# Designing a minibinder for a PadR regulator

The target is the transcription regulator PadR N-terminal domain-containing protein from Bacillales.

Target sequence: MTDLIILALLRSRPMHGYEIQQAIQLSRMDEWTNLLSGSIYYSLNKLEQEGYIRTEAEERTGARLRKIYAITDRGEERFKELVRESLGLAPHSVKSDFAVGLNWIEAIPKEEALAILEDNLANLEKTLQNWQYGKEVKSEYGLTPYAVAAFDNAMAILEQDIKFVKQIMELVKHSS

Starting binder: SSKKLEEFLEQLSPQAMSALIFMMPPDVFDEAAKKIEGMPFESDEDKARELLRVYYEMYFGDDDDQ

Folding the sequences together gives this model.
Amino acid sequence: MTDLIILALLRSRPMHGYEIQQAIQLSRMDEWTNLLSGSIYYSLNKLEQEGYIRTEAEERTGARLRKIYAITDRGEERFKELVRESLGLAPHSVKSDFAVGLNWIEAIPKEEALAILEDNLANLEKTLQNWQYGKEVKSEYGLTPYAVAAFDNAMAILEQDIKFVKQIMELVKHSS
Amino acid sequence: SSKKLEEFLEQLSPQAMSALIFMMPPDVFDEAAKKIEGMPFESDEDKARELLRVYYEMYFGDDDDQ
């Protein structure tokens, strides 16, 4: 995913590494996908070694000599391949650590399980409210139809997860 | 620099701006939106570009000092 974002940005124009870093931070992609926890410079070095980007120029910024990166023809093809790969992924995983753990829910006291599930439910309801609010307030800012569909899908998944947690809580309450 | 950021923002496609705004957390979005509240815009694209510029200034405005 980091490679896709770097190549997408460089499709518009050549950039310094710090400009790419700032654009990723501007989007808060690190909160969405956890991509920024590592340095983007590992990805830049790898992409350059593989011929997907090149150092187009170097520019002195204060005491530092900084590279200006540009996408190559091979990099443009790599970007399209990464888009194709992303569209082949399942939009949502039905497998989860939550679901695996349910197999052993009876290993802990009933009251403890209910308390954890109630807290999880409250967090899910808050998350749903945040997505609902986000869609509403962002509607005036030129969202693409694909972005609108992504909002709707996220809210539907959260609504179903809320139903699921409530169902588990009812099962726990009525267990022996 | 700020000139390079403004040039970058001016060259963003509507699709790229939509992606950036889509990913922005709502509480961060609201802080930036308050700063442009009541400003006139000719298009949703212009509004989006100004929101992104204000957001940058709120969180990354000192990066030009490096």
């Amino acid at each position: 995913m980091t490679d896709l974002i770097i190549l997408a940005l460089l499709r518009s124009r050549p950039m310094h590494g710090y400009e790419i870093q700032q654009a990723i931070q501007l989007s808060r992609m690190d909160e969405w996908t956890n991509l920024l926890s590592g340095s983007i410079y590992y990805s830049l070095n790898k992409l350059e070694q593989e011929g997907y980007i090149r150092t187009e120029a170097e520019e002195r910024t204060g005491a530092r000599l900084r590279k200006i990166y540009a996408i190559t023809d091979r990099g443009e093809e790599r970007f399209k391949e990464l888009v194709r790969e992303s569209l082949g992924l399942a939009p949502h995983s039905v497998k989860s650590d939550f679901a695996v753990g349910l197999n052993w829910i009876e290993a802990i006291p009933k009251e403890e399980a209910l308390a954890i599930l109630e807290d999880n439910l409250a967090n899910l309801e808050k998350t749903l409210q945040n997505w609902q609010y986000g869609k509403e307030v962002k509607s005036e800012y030129g969202l693409t139809p694909y972005a609108v569909a992504a909002f709707d899908n996220a809210m539907a998944i959260l609504e179903q997860d809320i139903k699921f947690v409530k169902q588990i809580m009812e099962l726990v309450k009525h267990s022996s | 620099s700020s000139k390079k950021l403004e040039e970058f923002l001016e060259q963003l496609s509507p699709q790229a701006m939509s992606a950036l705004i889509f990913m922005m957390p709502p509480d961060v979005f609201d802080e930036a939106a308050k700063k442009i509240e009541g400003m006139p815009f000719e298009s949703d694209e212009d509004k989006a570009r100004e929101l992104l510029r204000v957001y940058y200034e709120m969180y990354f405005g000192d990066d030009d000092d490096q």

Every structure and binding outcome here is a computed prediction, not a measurement.

## 1. I21A

In the binder's second helix, I21 rests against target K138 and Y141, and its backbone hydrogen-bonds to K138. Is I21A a gain, a loss or neutral for binding?

A large predicted loss, with no reliable bound arrangement. Alanine keeps the backbone but probably leaves too little side chain to fill the space.

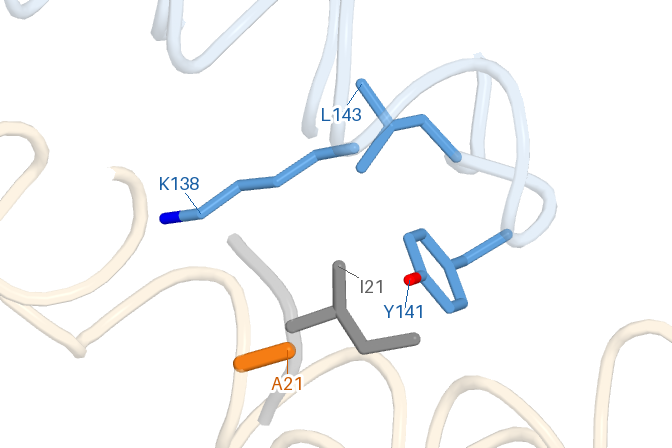
I21A beside target K138, Y141 and L143, with the old side chain gray, the new one orange and target residues blue. Only one of the repeated predictions is pictured each time, with dashes for its possible hydrogen bonds; the discussion ignores those that don't recur across predictions.

## 2. K4R, L5M, M23N

Binder K4, in the first helix, makes polar contacts with target R13, H16, Y18 and E59. L5 has no steady partner, and M23 touches target M29 and W32. Are K4R, L5M and M23N together better, worse or a tie?

Better, by prediction, making this the best design so far. R4 adds a salt bridge to target E19, M5 meets Q22, and N23 only grazes the target. Arginine's broad charged tip may help, but no swap is isolated.

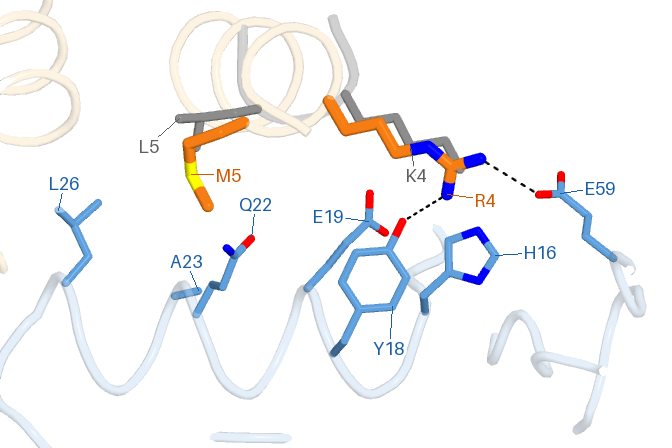
K4R and L5M near target H16, Y18, E19, Q22 and E59.

## 3. S1A, F22E, F29K

Binder S1 brushes target Y18. F22 sits among target W131, A147, A150 and F151, while F29, in the third helix, covers V137, K138 and Y141. After S1A, F22E and F29K, does the binder hold more or less avidly?

Far less avidly, the prediction suggests, and no convincing complex forms. Putting charges on two largely nonpolar patches is the likely cost.

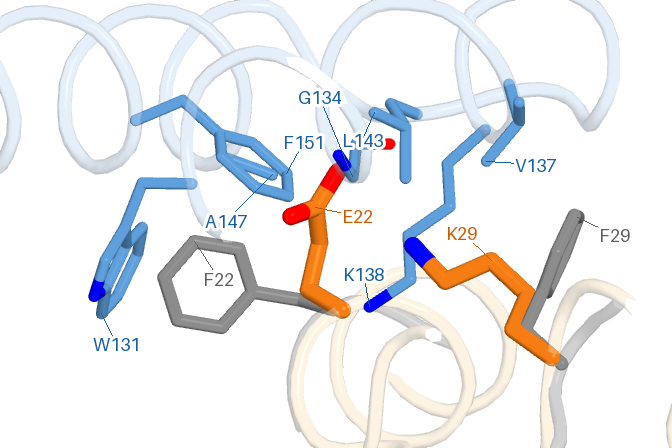
F22E and F29K laid onto the earlier design's pose, near target W131, V137, K138 and F151.

## 4. R4D, F8Q, Y55N

Binder R4 pairs with target E19 and E59, F8 touches L9, M15 and A23, and Y55 lies against L26, hydrogen-bonding to its backbone. Any binding benefit from R4D, F8Q and Y55N?

None; they are a predicted liability. D4 has no lasting contact, Q8 shifts to target R13 and E19, and N55 keeps L26 without the hydrogen bond. Reversing the charge near two glutamates and removing two rings could all contribute.

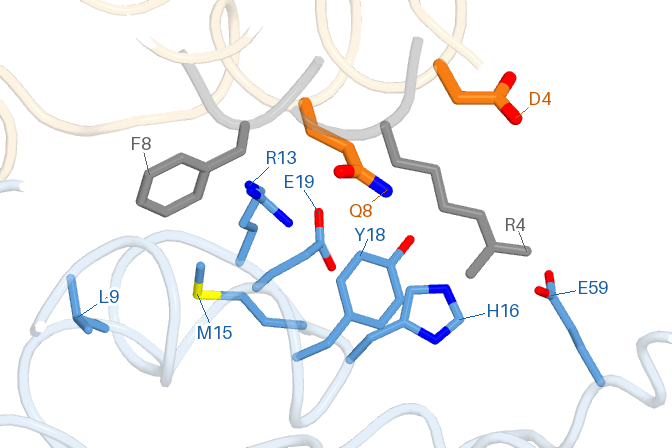
F8Q and R4D near target L9, R13, M15, E19 and E59.

## 5. F29Q

Binder F29 spans target V137, K138 and Y141. Does F29Q count as a gain, a loss or neutral?

A large modelled loss, leaving the binder without a trustworthy placement. A polar amide is probably a poor substitute for a ring against valine, tyrosine and the carbon stem of lysine.

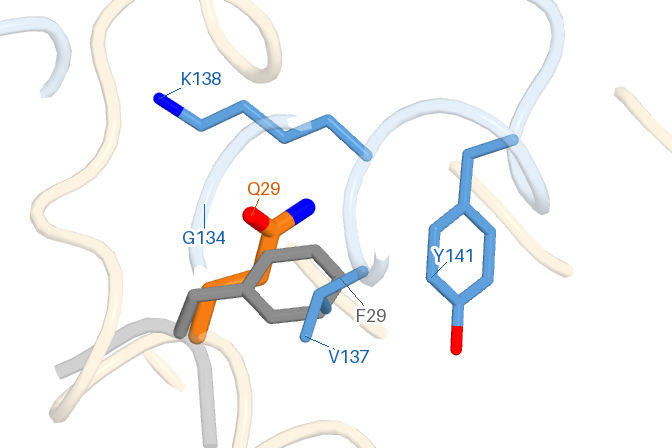
F29Q beside target V137, K138 and Y141.

## 6. S18D

Binder S18, in the second helix, touches target L143 and hydrogen-bonds to the backbone of T144. Is S18D better, worse or a tie?

Far worse in the prediction, which finds no dependable complex. Aspartate is larger, charged and unable to donate serine's hydrogen bond, so it likely fits poorly against this loop.

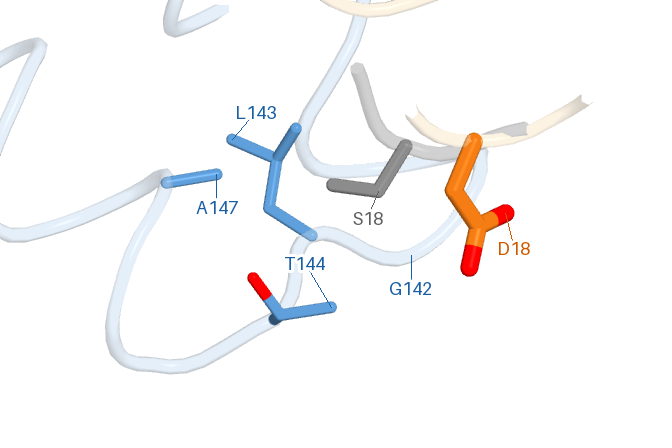
S18D beside target G142, L143 and T144.

## 7. F22L

The ring of binder F22 nestles among target W131, A147, A150 and F151. Does F22L make binding more or less avid?

Much less avid, as modelled, with no settled binding position. Being hydrophobic is apparently not enough: the pocket seems to need the size or flat shape of the ring.

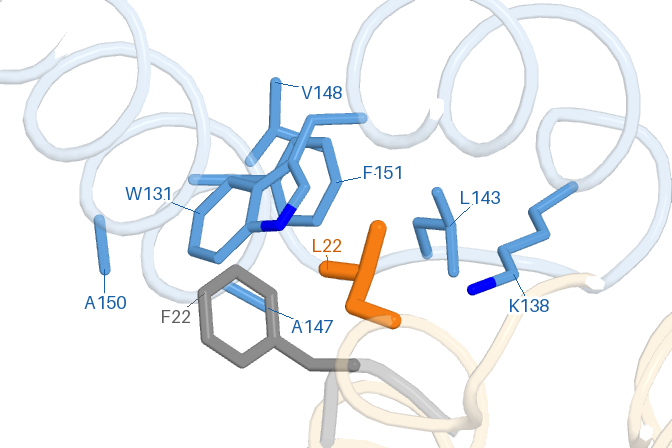
F22L among target W131, A147, A150 and F151.

## 8. L20A, F29L, D65E

Binder L20 touches target L26 and S27, F29 covers V137, K138 and Y141, and D65 in the tail skims Y18. Do L20A, F29L and D65E bring any benefit?

No, they are predicted to weaken binding. L29 keeps the ring's partners, but A20 loses S27, E65 has no stable contact, and binder R4 leaves target H16. Smaller hydrophobic side chains may fill the interface less well.

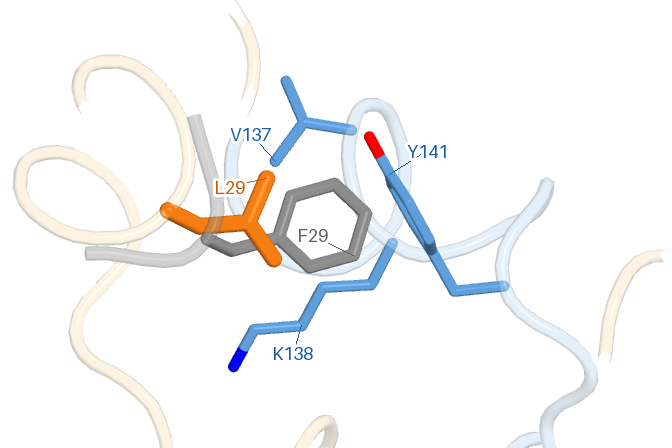
F29L against target V137, K138 and Y141.

## 9. A16L, M17L, A48G

Binder A16 and M17, in the second helix, have no steady target partners, while A48, in the fourth, touches target Y141. Are A16L, M17L and A48G a gain, a loss or neutral?

A large predicted gain, and the new best design so far. L16 reaches target L9, while L17 and G48 only brush Y141. Binder L9 now meets target L26, and binder S18 adds a hydrogen bond to T144. New hydrophobic contact may explain the gain, though the swaps cannot be credited separately.

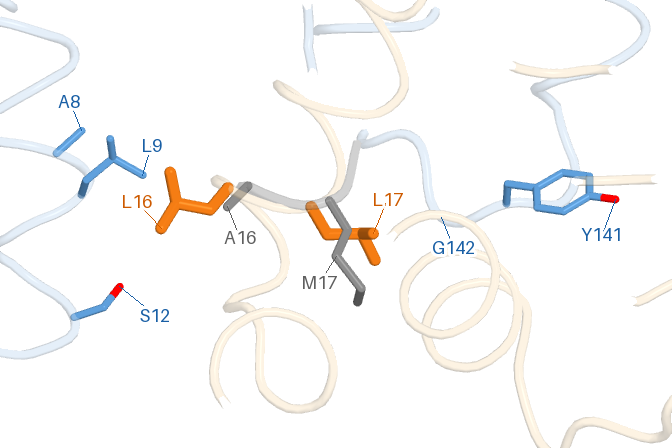
A16L and M17L near target L9, S12, Y141 and G142.

## 10. I21V

Binder I21 now lies against target K138, Y141 and L143. Is I21V better, worse or a tie?

Worse, by computation. Valine keeps the same partners and the backbone hydrogen bond, so lost contacts do not explain it. As with alanine, a shorter side chain probably fills the site less snugly.

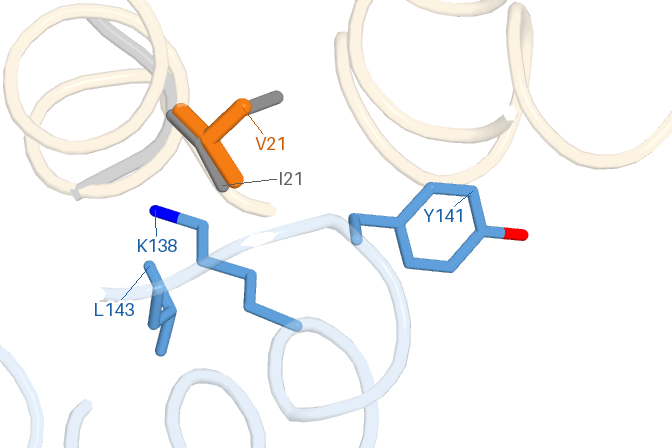
I21V beside target K138, Y141 and L143.

## 11. Y59M

Binder Y59, in the fourth helix, makes no lasting target contact. After Y59M, is binding more or less avid?

Apparently neither; predicted binding is about unchanged, and the swap is not kept. M59 grazes target L26, and binder F60 gains contact with Q25 and L26. This position seems peripheral.

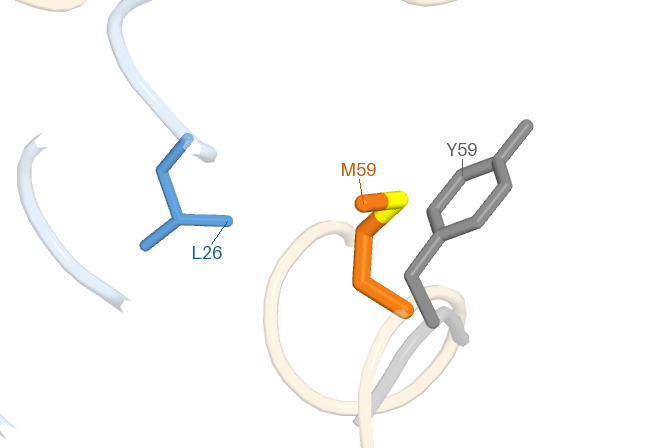
Y59M near target L26.

## 12. E45A

Binder E45, also in the fourth helix, only skims target G142. Any benefit from E45A?

No predicted benefit or harm to speak of, so E45 stays. Alanine skims G142 too, suggesting that the charge does little here.

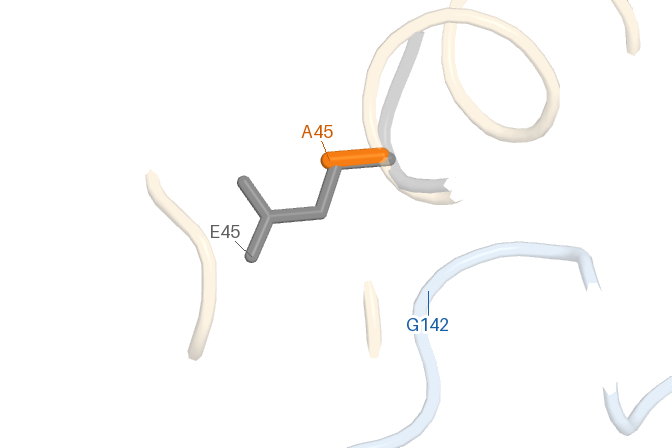
E45A near target G142.

## 13. R4K, M5L, F8Y

Binder R4 hydrogen-bonds to target R13 and P14, touches H16 and forms a salt bridge with E19. M5 also touches E19, and F8 meets target L9, S12 and M15. Are R4K, M5L and F8Y a gain, a loss or neutral?

A large computed loss. K4 makes only glancing contacts, L5 has no steady partner, and Y8 moves off target L9, touching R13 and M15. The first helix seems to loosen, whether from undoing two earlier swaps or from tyrosine's added hydroxyl.

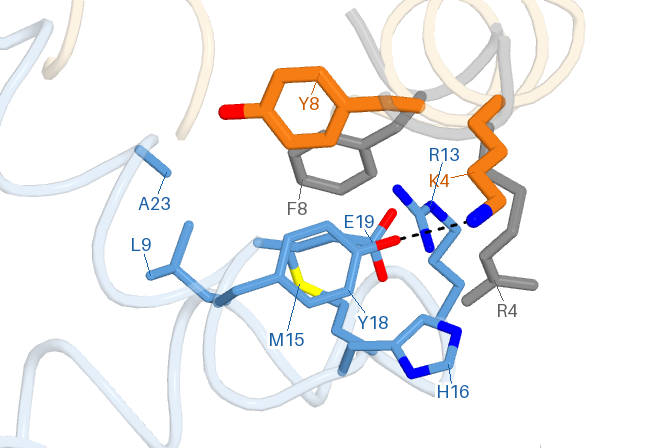
R4K and F8Y near target L9, R13, M15, H16 and E19.

## 14. P26K, F29V, Y56F

Binder P26 touches target Y133, F29 covers V137, K138 and Y141, and Y56 hydrogen-bonds to Q22. Are P26K, F29V and Y56F better, worse or a tie?

Far worse, as predicted. K26 adds contact with target N130, but V29 no longer reaches Y141, and F56 touches Q22 and L26 without the hydrogen bond. Shrinking position 29 is a plausible cause, as is losing the proline early in the third helix.

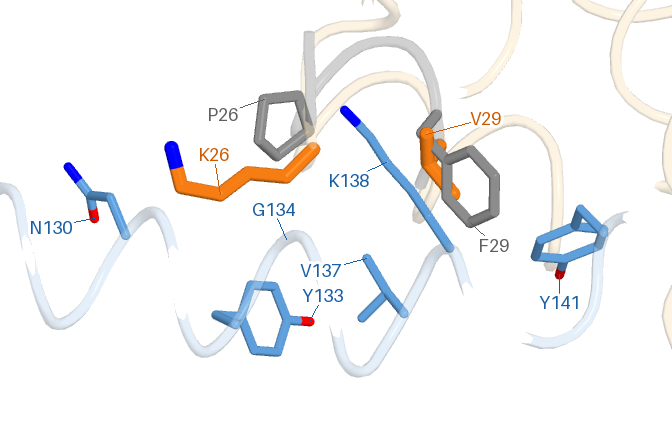
F29V and P26K near target N130, Y133, V137, K138 and Y141.

## 15. S18D, P26H, F29M

Binder S18 hydrogen-bonds to target T144, P26 rests on Y133, and F29 lies across V137, K138 and Y141. Do S18D, P26H and F29M make binding more or less avid?

Much less avid in the model, with no credible docking. S18D alone did the same in step 6, so this says little about the other two swaps.

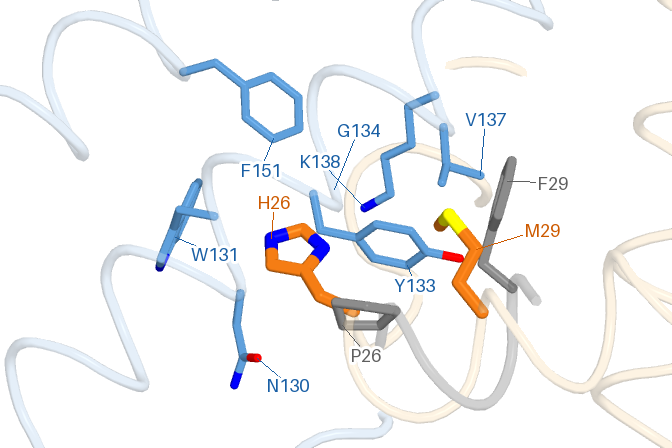
P26H and F29M near target N130, Y133, V137 and K138.

## 16. L51S

Binder L51, in the fourth helix, touches target Y141. Any binding benefit from L51S?

Yes, a predicted benefit, giving a new best design so far. Serine still touches Y141, and binder P26, D30 and A33 gain contacts with target N130, V137 and Y141, respectively. The smaller side chain may let the third helix settle closer.

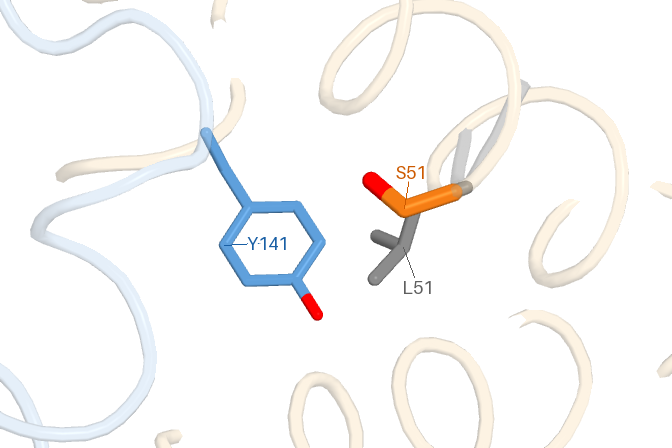
L51S beside target Y141.

## 17. I21V, D44K, Y56F

Binder I21 contacts target K138, Y141 and L143, D44 touches E140 and Y141, and Y56 meets L26 and hydrogen-bonds to Q22. Are I21V, D44K and Y56F a gain, a loss or neutral?

A predicted loss. K44 forms a salt bridge with target E140, but both it and V21 lose Y141, and F56 loses the Q22 bond. I21V was unfavorable alone in step 10 and may account for some of this.

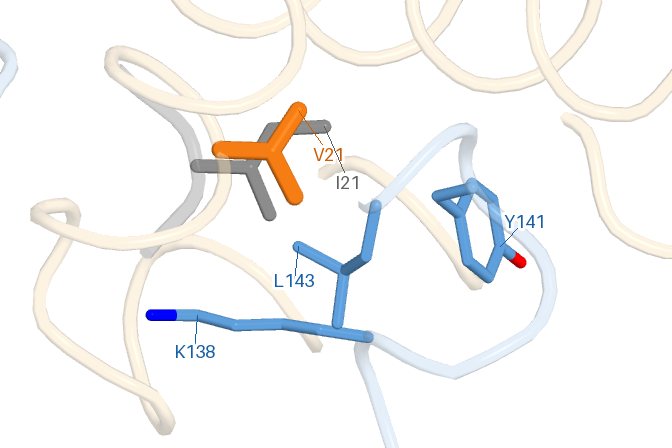
I21V beside target K138, Y141 and L143.

## What does this target want from a binder?

The best design overall comes from step 16. It carries K4R, L5M, A16L, M17L, M23N, A48G and L51S, and is predicted to bind far better than the starting binder.

Final binder: SSKRMEEFLEQLSPQLLSALIFNMPPDVFDEAAKKIEGMPFESDEDKGRESLRVYYEMYFGDDDDQ

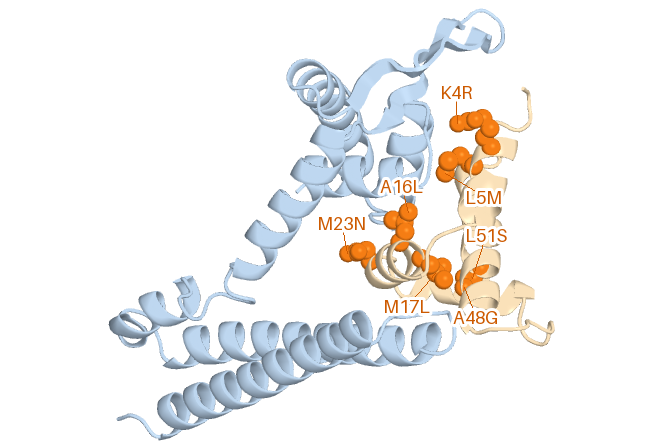
The final complex, with the target pale blue, the binder pale orange and side chains that differ from the start as orange spheres.

The predictions favor a hydrophobic center: binder F22 in the pocket formed by target W131, A147, A150 and F151, with I21 and F29 against target K138 and Y141. Beside it, they favor small, uncharged S18 bonding to target T144, and serine over leucine at binder position 51.

On weaker evidence from combined swaps, they favor binder R4 near target E19, F8 and L16 against target L9, and Y56 bonding to target Q22. Binder positions 45 and 59 tolerate the swaps tried.

The changes to avoid, by these predictions, are shrinking binder I21 or F22, making F29 polar and putting aspartate at position 18.